Interviewer: The target is the tRNA(fMet)-specific endonuclease VapC from Mucilaginibacter.

Target sequence: MTLVDSNIIIYSYSTQYEYLRSLILNDMIFISEISEVEVLGYHQITSDEESYFRKIFDLVTIIIPSREVFEAAIEIRRKHRLTLGDSIIAATAVMHGLSLYTRNLKDFEKIADLNCINPIK

Starting minibinder: SKVAELAERARALKKLYLPDPDEPYPLPSDLKRVPTPEEWAEIEALKEEIIRLVVESLPEPPDEKLIALHRSFMAFVLAAKRKQAEEEAAQ

Predicted complex (target, then binder):
């Protein structure tokens, strides 16, 4: 079971990374609710991009971060100097026992109990 | 329609494992048994057909029946995989 970070979702819009679409839509894939803010909140988002991303968020199982996830995110952020979004993503994956799809392996690789996979070929 | 055809196949297949094949979010405990390897091949083939249809529908406006089919079948496949993993860990 795998959590997908916001950048992997963004890449999947591009024809260069079209193979990510079937990967994201599979049975053991999850997305954090905060990814909606990160992806759809982009100030230069086009209407075509917004339509695509909203459909992805309608199709994939979304995890709403619990109180316990935010507590874990506080500790992760202090220890590893992650951004707010990255700390919540990491905490969600750890607390739910999920692997993490990310291109940014270096930021996450030192976090205990987190298995990171770069799905970009 | 292709969506109606796939939905009918999904329901028939789920009926082999679930007391209520219309349950959209079954738990592992709801399955009567784990699929055999041959049955897994059929489940995976239908899953891939559904995913392919969903990918082909992008970026078109949402088809509510296709979205519901995708969500419910992925939930069923996940529940079946979890049940199998639980039975293997208990051995």

Designer: All structures and outcomes here are computed predictions, untested by experiment.

Interviewer: After I51V, is the binder predicted to attach better than the starting baseline?

Designer: No, less well. Ile51, in the binder's second helix, rests against the target's Ser22, Leu25 and Asn26. Valine reaches only Ser22, and the binder's Val54 also loses touch with Leu25. The shorter side chain probably leaves this patch underfilled.

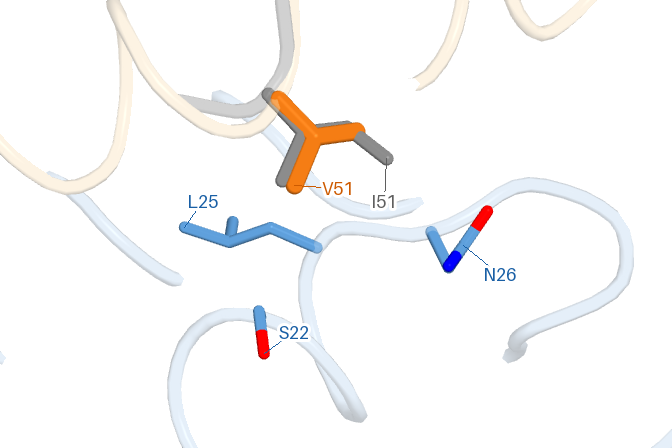
I51V beside target Ser22, Leu25 and Asn26, with the old side chain gray, the new one orange and target residues blue. Only one of the repeated predictions is pictured each time, with dashes for its possible hydrogen bonds; a bond that most other predictions lack is treated as absent in the text.

Interviewer: Might the V55E mutant be expected to bind more poorly?

Designer: Yes, poorer binding is expected. Val55, in the same helix, lies against the target's Arg21 and Ser22. Glutamate keeps Arg21 without forming a salt bridge, and loses Ser22. The binder's Pro59 picks up target Tyr52, but a compact nonpolar residue seems to suit position 55 better.

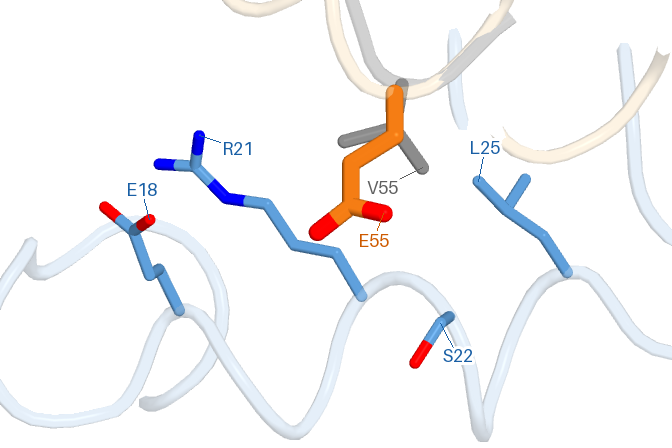
V55E with target Glu18, Arg21, Ser22 and Leu25.

Interviewer: Does predicted binding survive K81L intact?

Designer: No, it weakens sharply. Lys81, in the binder's third helix, forms a salt bridge with the target's Asp27 and leans on Met28. Leucine keeps only Met28, so the missing charge is the likely cause. Elsewhere, the binder's Pro61 gains target Lys55, while its Glu60 loses a backbone hydrogen bond to that lysine and its Val54 leaves target Leu25.

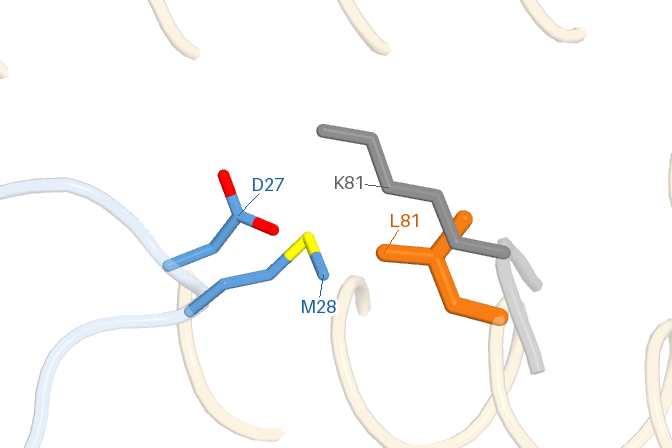
K81L with target Asp27 and Met28.

Interviewer: I only have budget for predicted improvements. Does V55D with L58Y qualify?

Designer: It doesn't; predicted binding drops steeply. In the baseline, Val55 covers the target's Arg21 and Ser22, while Leu58, a turn along the helix, nestles among its Arg21, Tyr52 and Lys55. The mutant has no reliable placement on the target, and I can't separate the added charge from the added bulk.

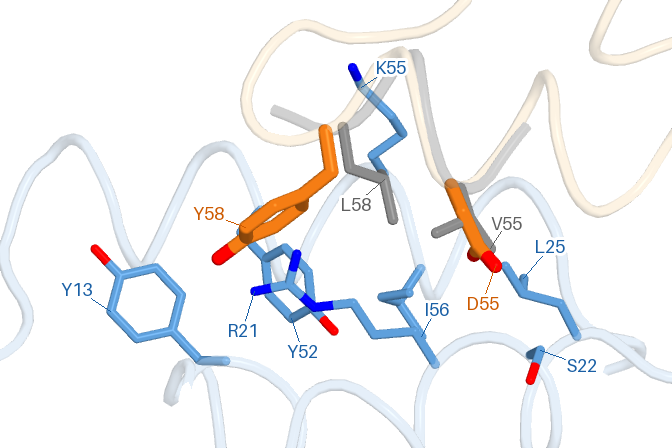
V55D and L58Y laid onto the baseline's pose, with target residues including Arg21, Ser22, Tyr52 and Lys55.

Interviewer: Is R71I with K81N a favourable change in the predictions?

Designer: No, strongly unfavourable. The binder's Arg71, in the third helix, hydrogen-bonds to the backbone of target Asp58 and touches Leu59. Isoleucine cannot make that bond, and asparagine cannot replace Lys81's salt bridge. No convincing complex emerges. That fits the K81L result, though either substitution could contribute.

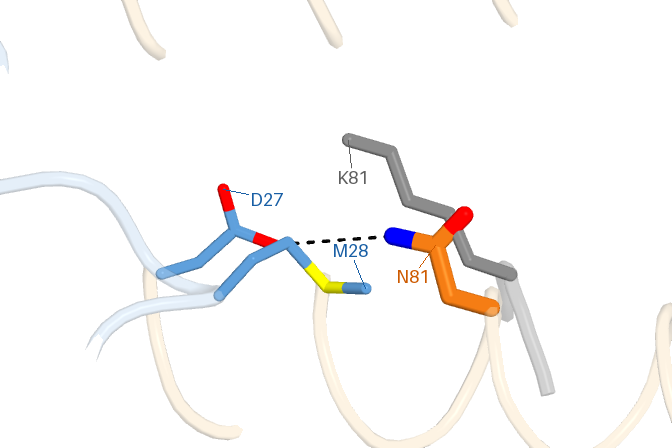
K81N with target Asp27 and Met28.

Interviewer: True or false: K65E would outperform the baseline in predicted binding.

Designer: True, and it becomes the new baseline. Position 65, in the binder's third helix, has no lasting target contact as lysine or glutamate, so contacts don't explain the gain. A negative charge near the start of a helix can stabilize it, but that is only a possibility here.

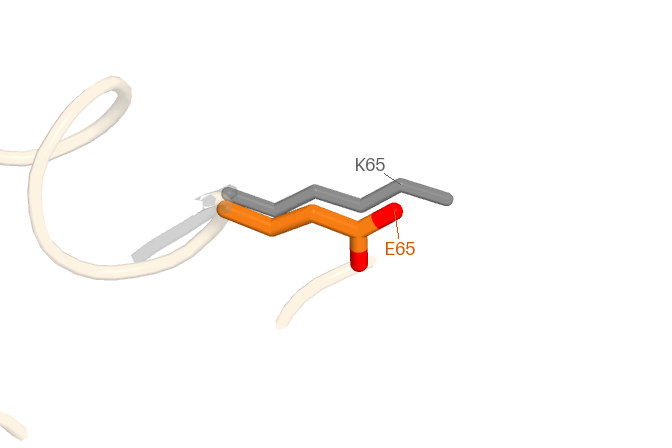
K65E, with no target residue close enough to be drawn.

Interviewer: With L58Y alone, is the binder predicted to attach better?

Designer: No, far less well. In this baseline, Leu58 fits among the target's Arg21, Tyr52, Lys55 and Ile56, and its backbone hydrogen-bonds to Lys55. With tyrosine, the binder finds no dependable position. The ring is probably too large for the space, and could by itself account for the earlier loss alongside V55D.

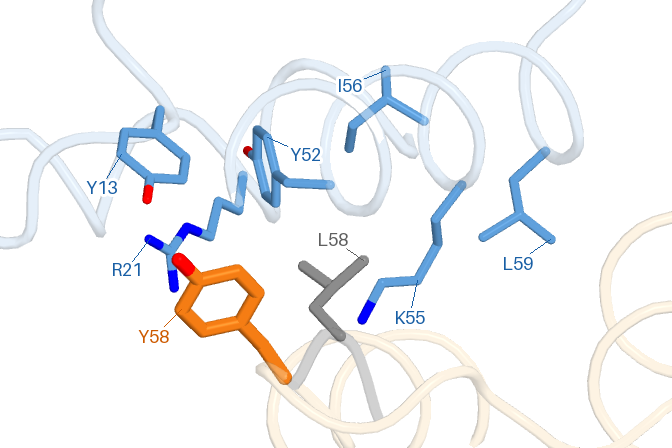
L58Y with target residues including Arg21, Tyr52, Lys55 and Ile56.

Interviewer: Would you expect poorer binding from K47I with E60Q?

Designer: Yes, much poorer, with no trustworthy pose. Lys47, in the binder's second helix, hydrogen-bonds to target Asn26 and forms a salt bridge with Asp27. Isoleucine can do neither. The binder's loop residue Glu60 bonds to target Lys55 through its backbone, which glutamine could also do. I therefore suspect K47I, although it isn't isolated.

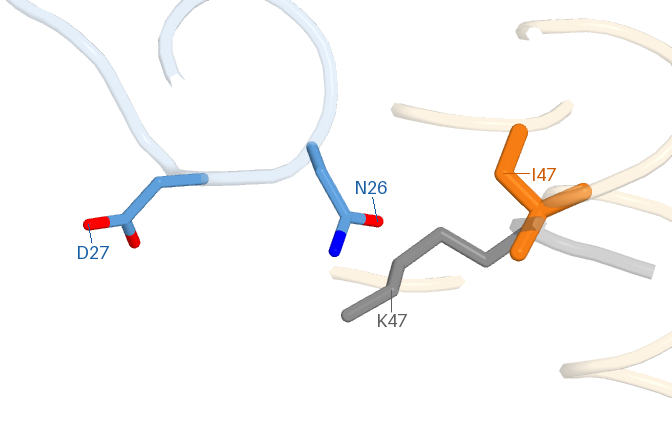
K47I with target Asn26 and Asp27.

Interviewer: Does modelled binding hold up under V54A with E56K?

Designer: Yes, and it improves, so both carry forward. Val54, in the binder's second helix, touches the target's Leu25 and Leu59; alanine keeps only Leu59. Binder position 56 makes no steady contact before or after. Losing a contact doesn't explain a gain. Alanine favors helices, which might help, but neither substitution can take the credit alone.

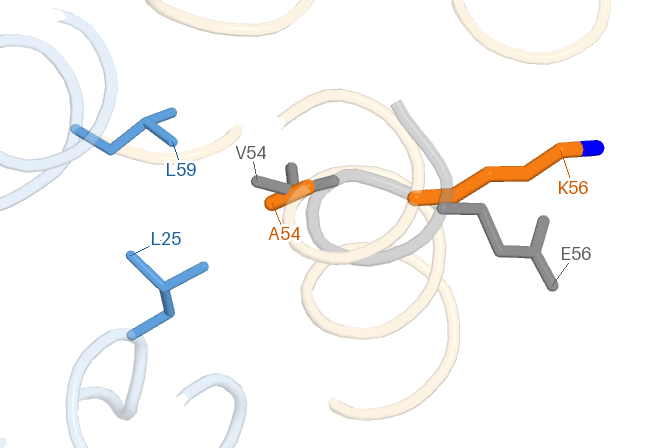
V54A and E56K with target Leu25 and Leu59.

Interviewer: Does L58Y with R71Y earn a place in my budget?

Designer: It doesn't; computed binding falls a long way. The binder's Leu58 had been sitting against target Arg21, Tyr52 and Ile56, and its Arg71 against Asp58 and Leu59. The mutant's placement is uncertain. Since L58Y was already damaging alone, this says little about tyrosine at 71.

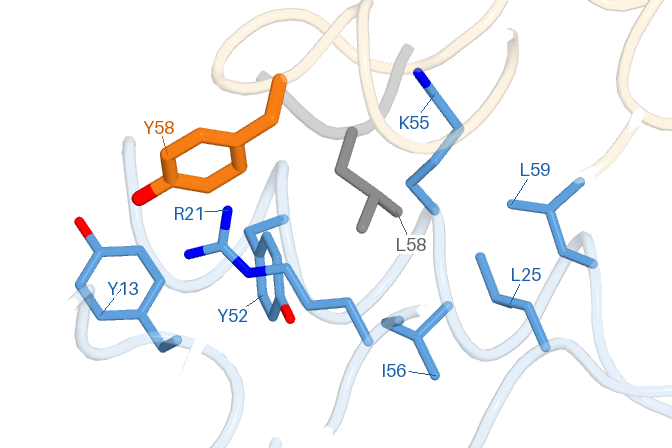
L58Y laid onto the baseline's pose, with target residues including Arg21, Tyr52 and Ile56.

Interviewer: Do the predictions count I67W with H70R as favourable?

Designer: No, highly unfavourable. Both sit in the binder's third helix. Ile67 contacts the target's Asp58 and Leu59, while His70 lies against its Leu25 and Leu59 and hydrogen-bonds to their backbones. The mutant settles into no credible pose. Larger side chains may crowd this patch, but I can't say which matters more.

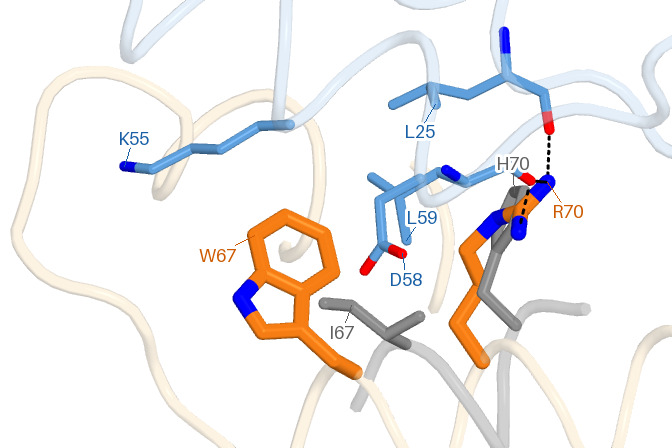
I67W and H70R with target Leu25, Lys55, Asp58 and Leu59.

Interviewer: True or false: P59F would beat the baseline in modelled binding.

Designer: True, so it joins the baseline. Pro59, at the end of the binder's second helix, has no steady contact. Phenylalanine reaches the target's Arg21 and Tyr52. An aromatic ring pairs well with both arginine and tyrosine, and the added packing plausibly explains the gain.

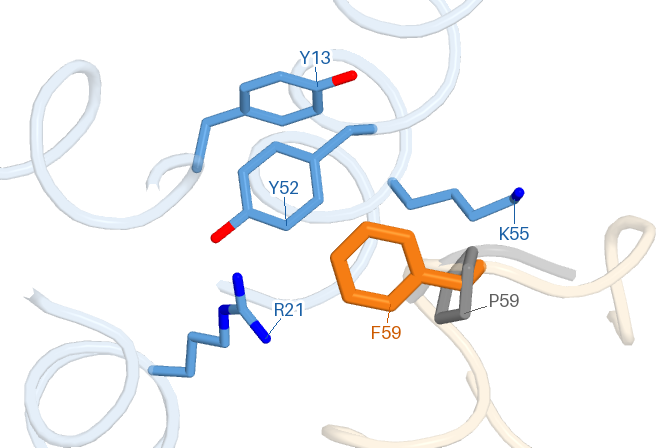
P59F with target Tyr13, Arg21, Tyr52 and Lys55.

Interviewer: After V55W with E60T, is attachment predicted to improve?

Designer: No, it weakens. Tryptophan keeps valine's contact with target Arg21 but trades Ser22 for Glu18. Threonine preserves the backbone bond to target Lys55, which the binder's Ser57 and Pro62 now also contact. Losing Ser22 echoes V55E, so I suspect the tryptophan, without being able to clear E60T.

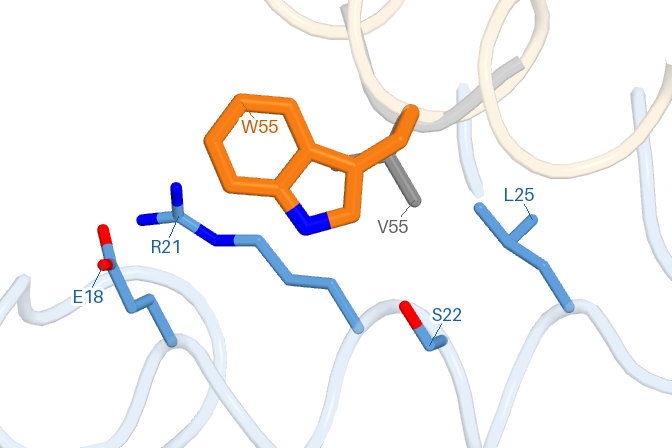
V55W with target Glu18, Arg21, Ser22 and Leu25.

Interviewer: Might R71S be expected to bind more poorly?

Designer: No; binding should be similar, and the baseline keeps arginine. Serine gives up the hydrogen bond to target Asp58 and only grazes Leu59. That bond appears dispensable, which makes K81N the likelier culprit in the earlier pair, though isoleucine at 71 may behave differently.

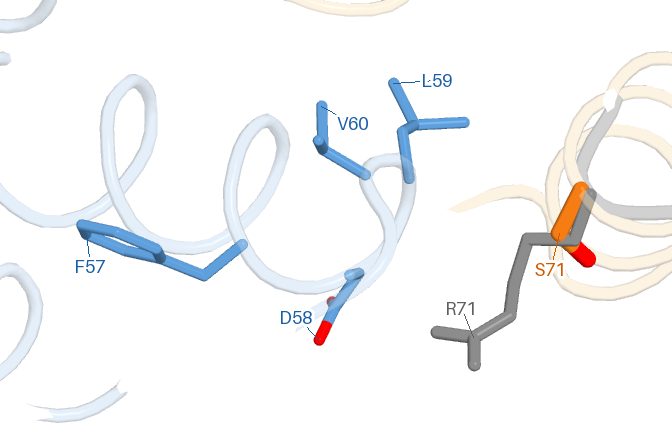
R71S with target Phe57, Asp58, Leu59 and Val60.

Interviewer: Does predicted binding come through V77L intact?

Designer: Yes, intact, but without a gain, so valine stays. Either residue, in the binder's third helix, rests on target Asp27, although the binder's Met74 loses target Asn26 in the mutant. The longer side chain finds no new partner.

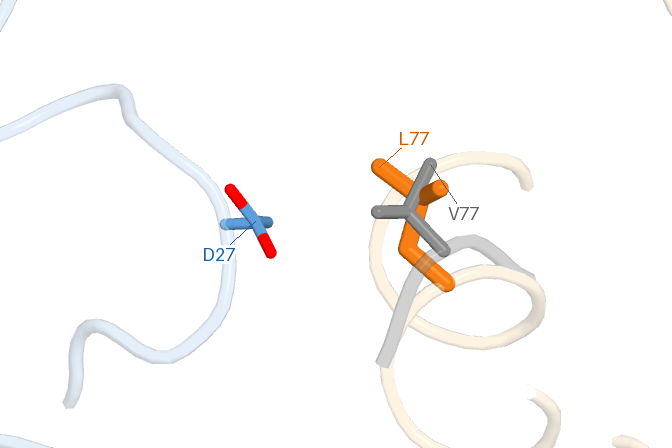
V77L with target Asp27.

Interviewer: On predicted binding, is L58R worth paying for?

Designer: It isn't; the expected drop is large. Leu58 now contacts the target's Arg21, Leu25, Tyr52, Lys55 and Ile56. Arginine keeps only Arg21 and Tyr52, and brings its positive charge close to Arg21's. The binder's Ala54 loses target Leu59, its Val55 loses Ser22, and its Phe59 swaps Arg21 for Tyr13. A new backbone bond from binder Ser57 to target Lys55 doesn't compensate. Repulsion probably compounds the poor fit that tyrosine also suggested.

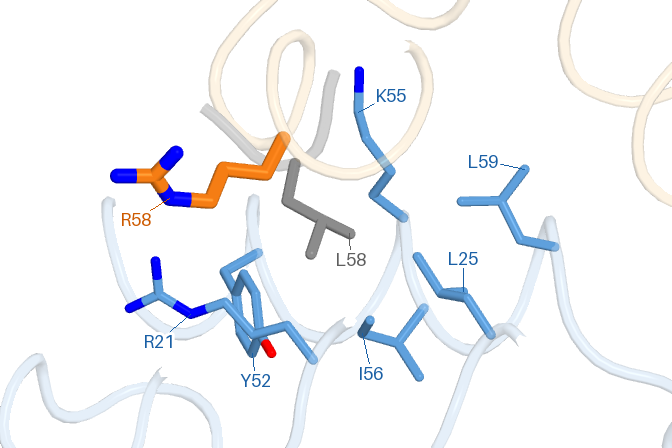
L58R with target Arg21, Leu25, Tyr52, Lys55, Ile56 and Leu59.

Interviewer: Which design comes out best overall?

Designer: The one carrying V54A, E56K, P59F and K65E. It is predicted to bind far better than the start, with a confidently modelled interface.

Its sequence is: SKVAELAERARALKKLYLPDPDEPYPLPSDLKRVPTPEEWAEIEALKEEIIRLAVKSLFEPPDEELIALHRSFMAFVLAAKRKQAEEEAAQ

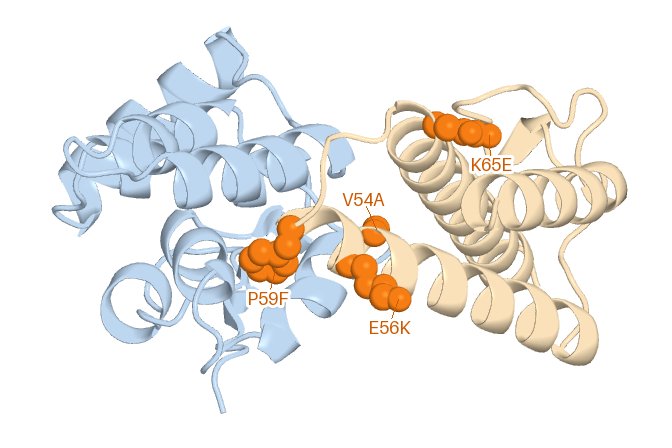
The final complex, with the target pale blue, the binder pale orange and side chains that differ from the start as orange spheres.

Interviewer: What does this target want from a binder?

Designer: The predictions favor closely fitted nonpolar side chains on the binder's second helix: isoleucine at 51, valine at 55 and especially leucine at 58, covering the target's surface around Arg21, Ser22, Leu25 and Tyr52. An aromatic ring at 59 extends that cover. They also favor positive charge facing target Asp27, from Lys81 and probably Lys47, and keeping the binder's Ile67 and His70 against target Leu59.

Binder positions 71 and 77 allow some variation. Ala54 with Lys56, and Glu65, are favored for reasons the contacts leave open. The changes to avoid are shortening 51, removing the charge at 81, and putting bulky or charged residues at 58 or, on weaker evidence, 55.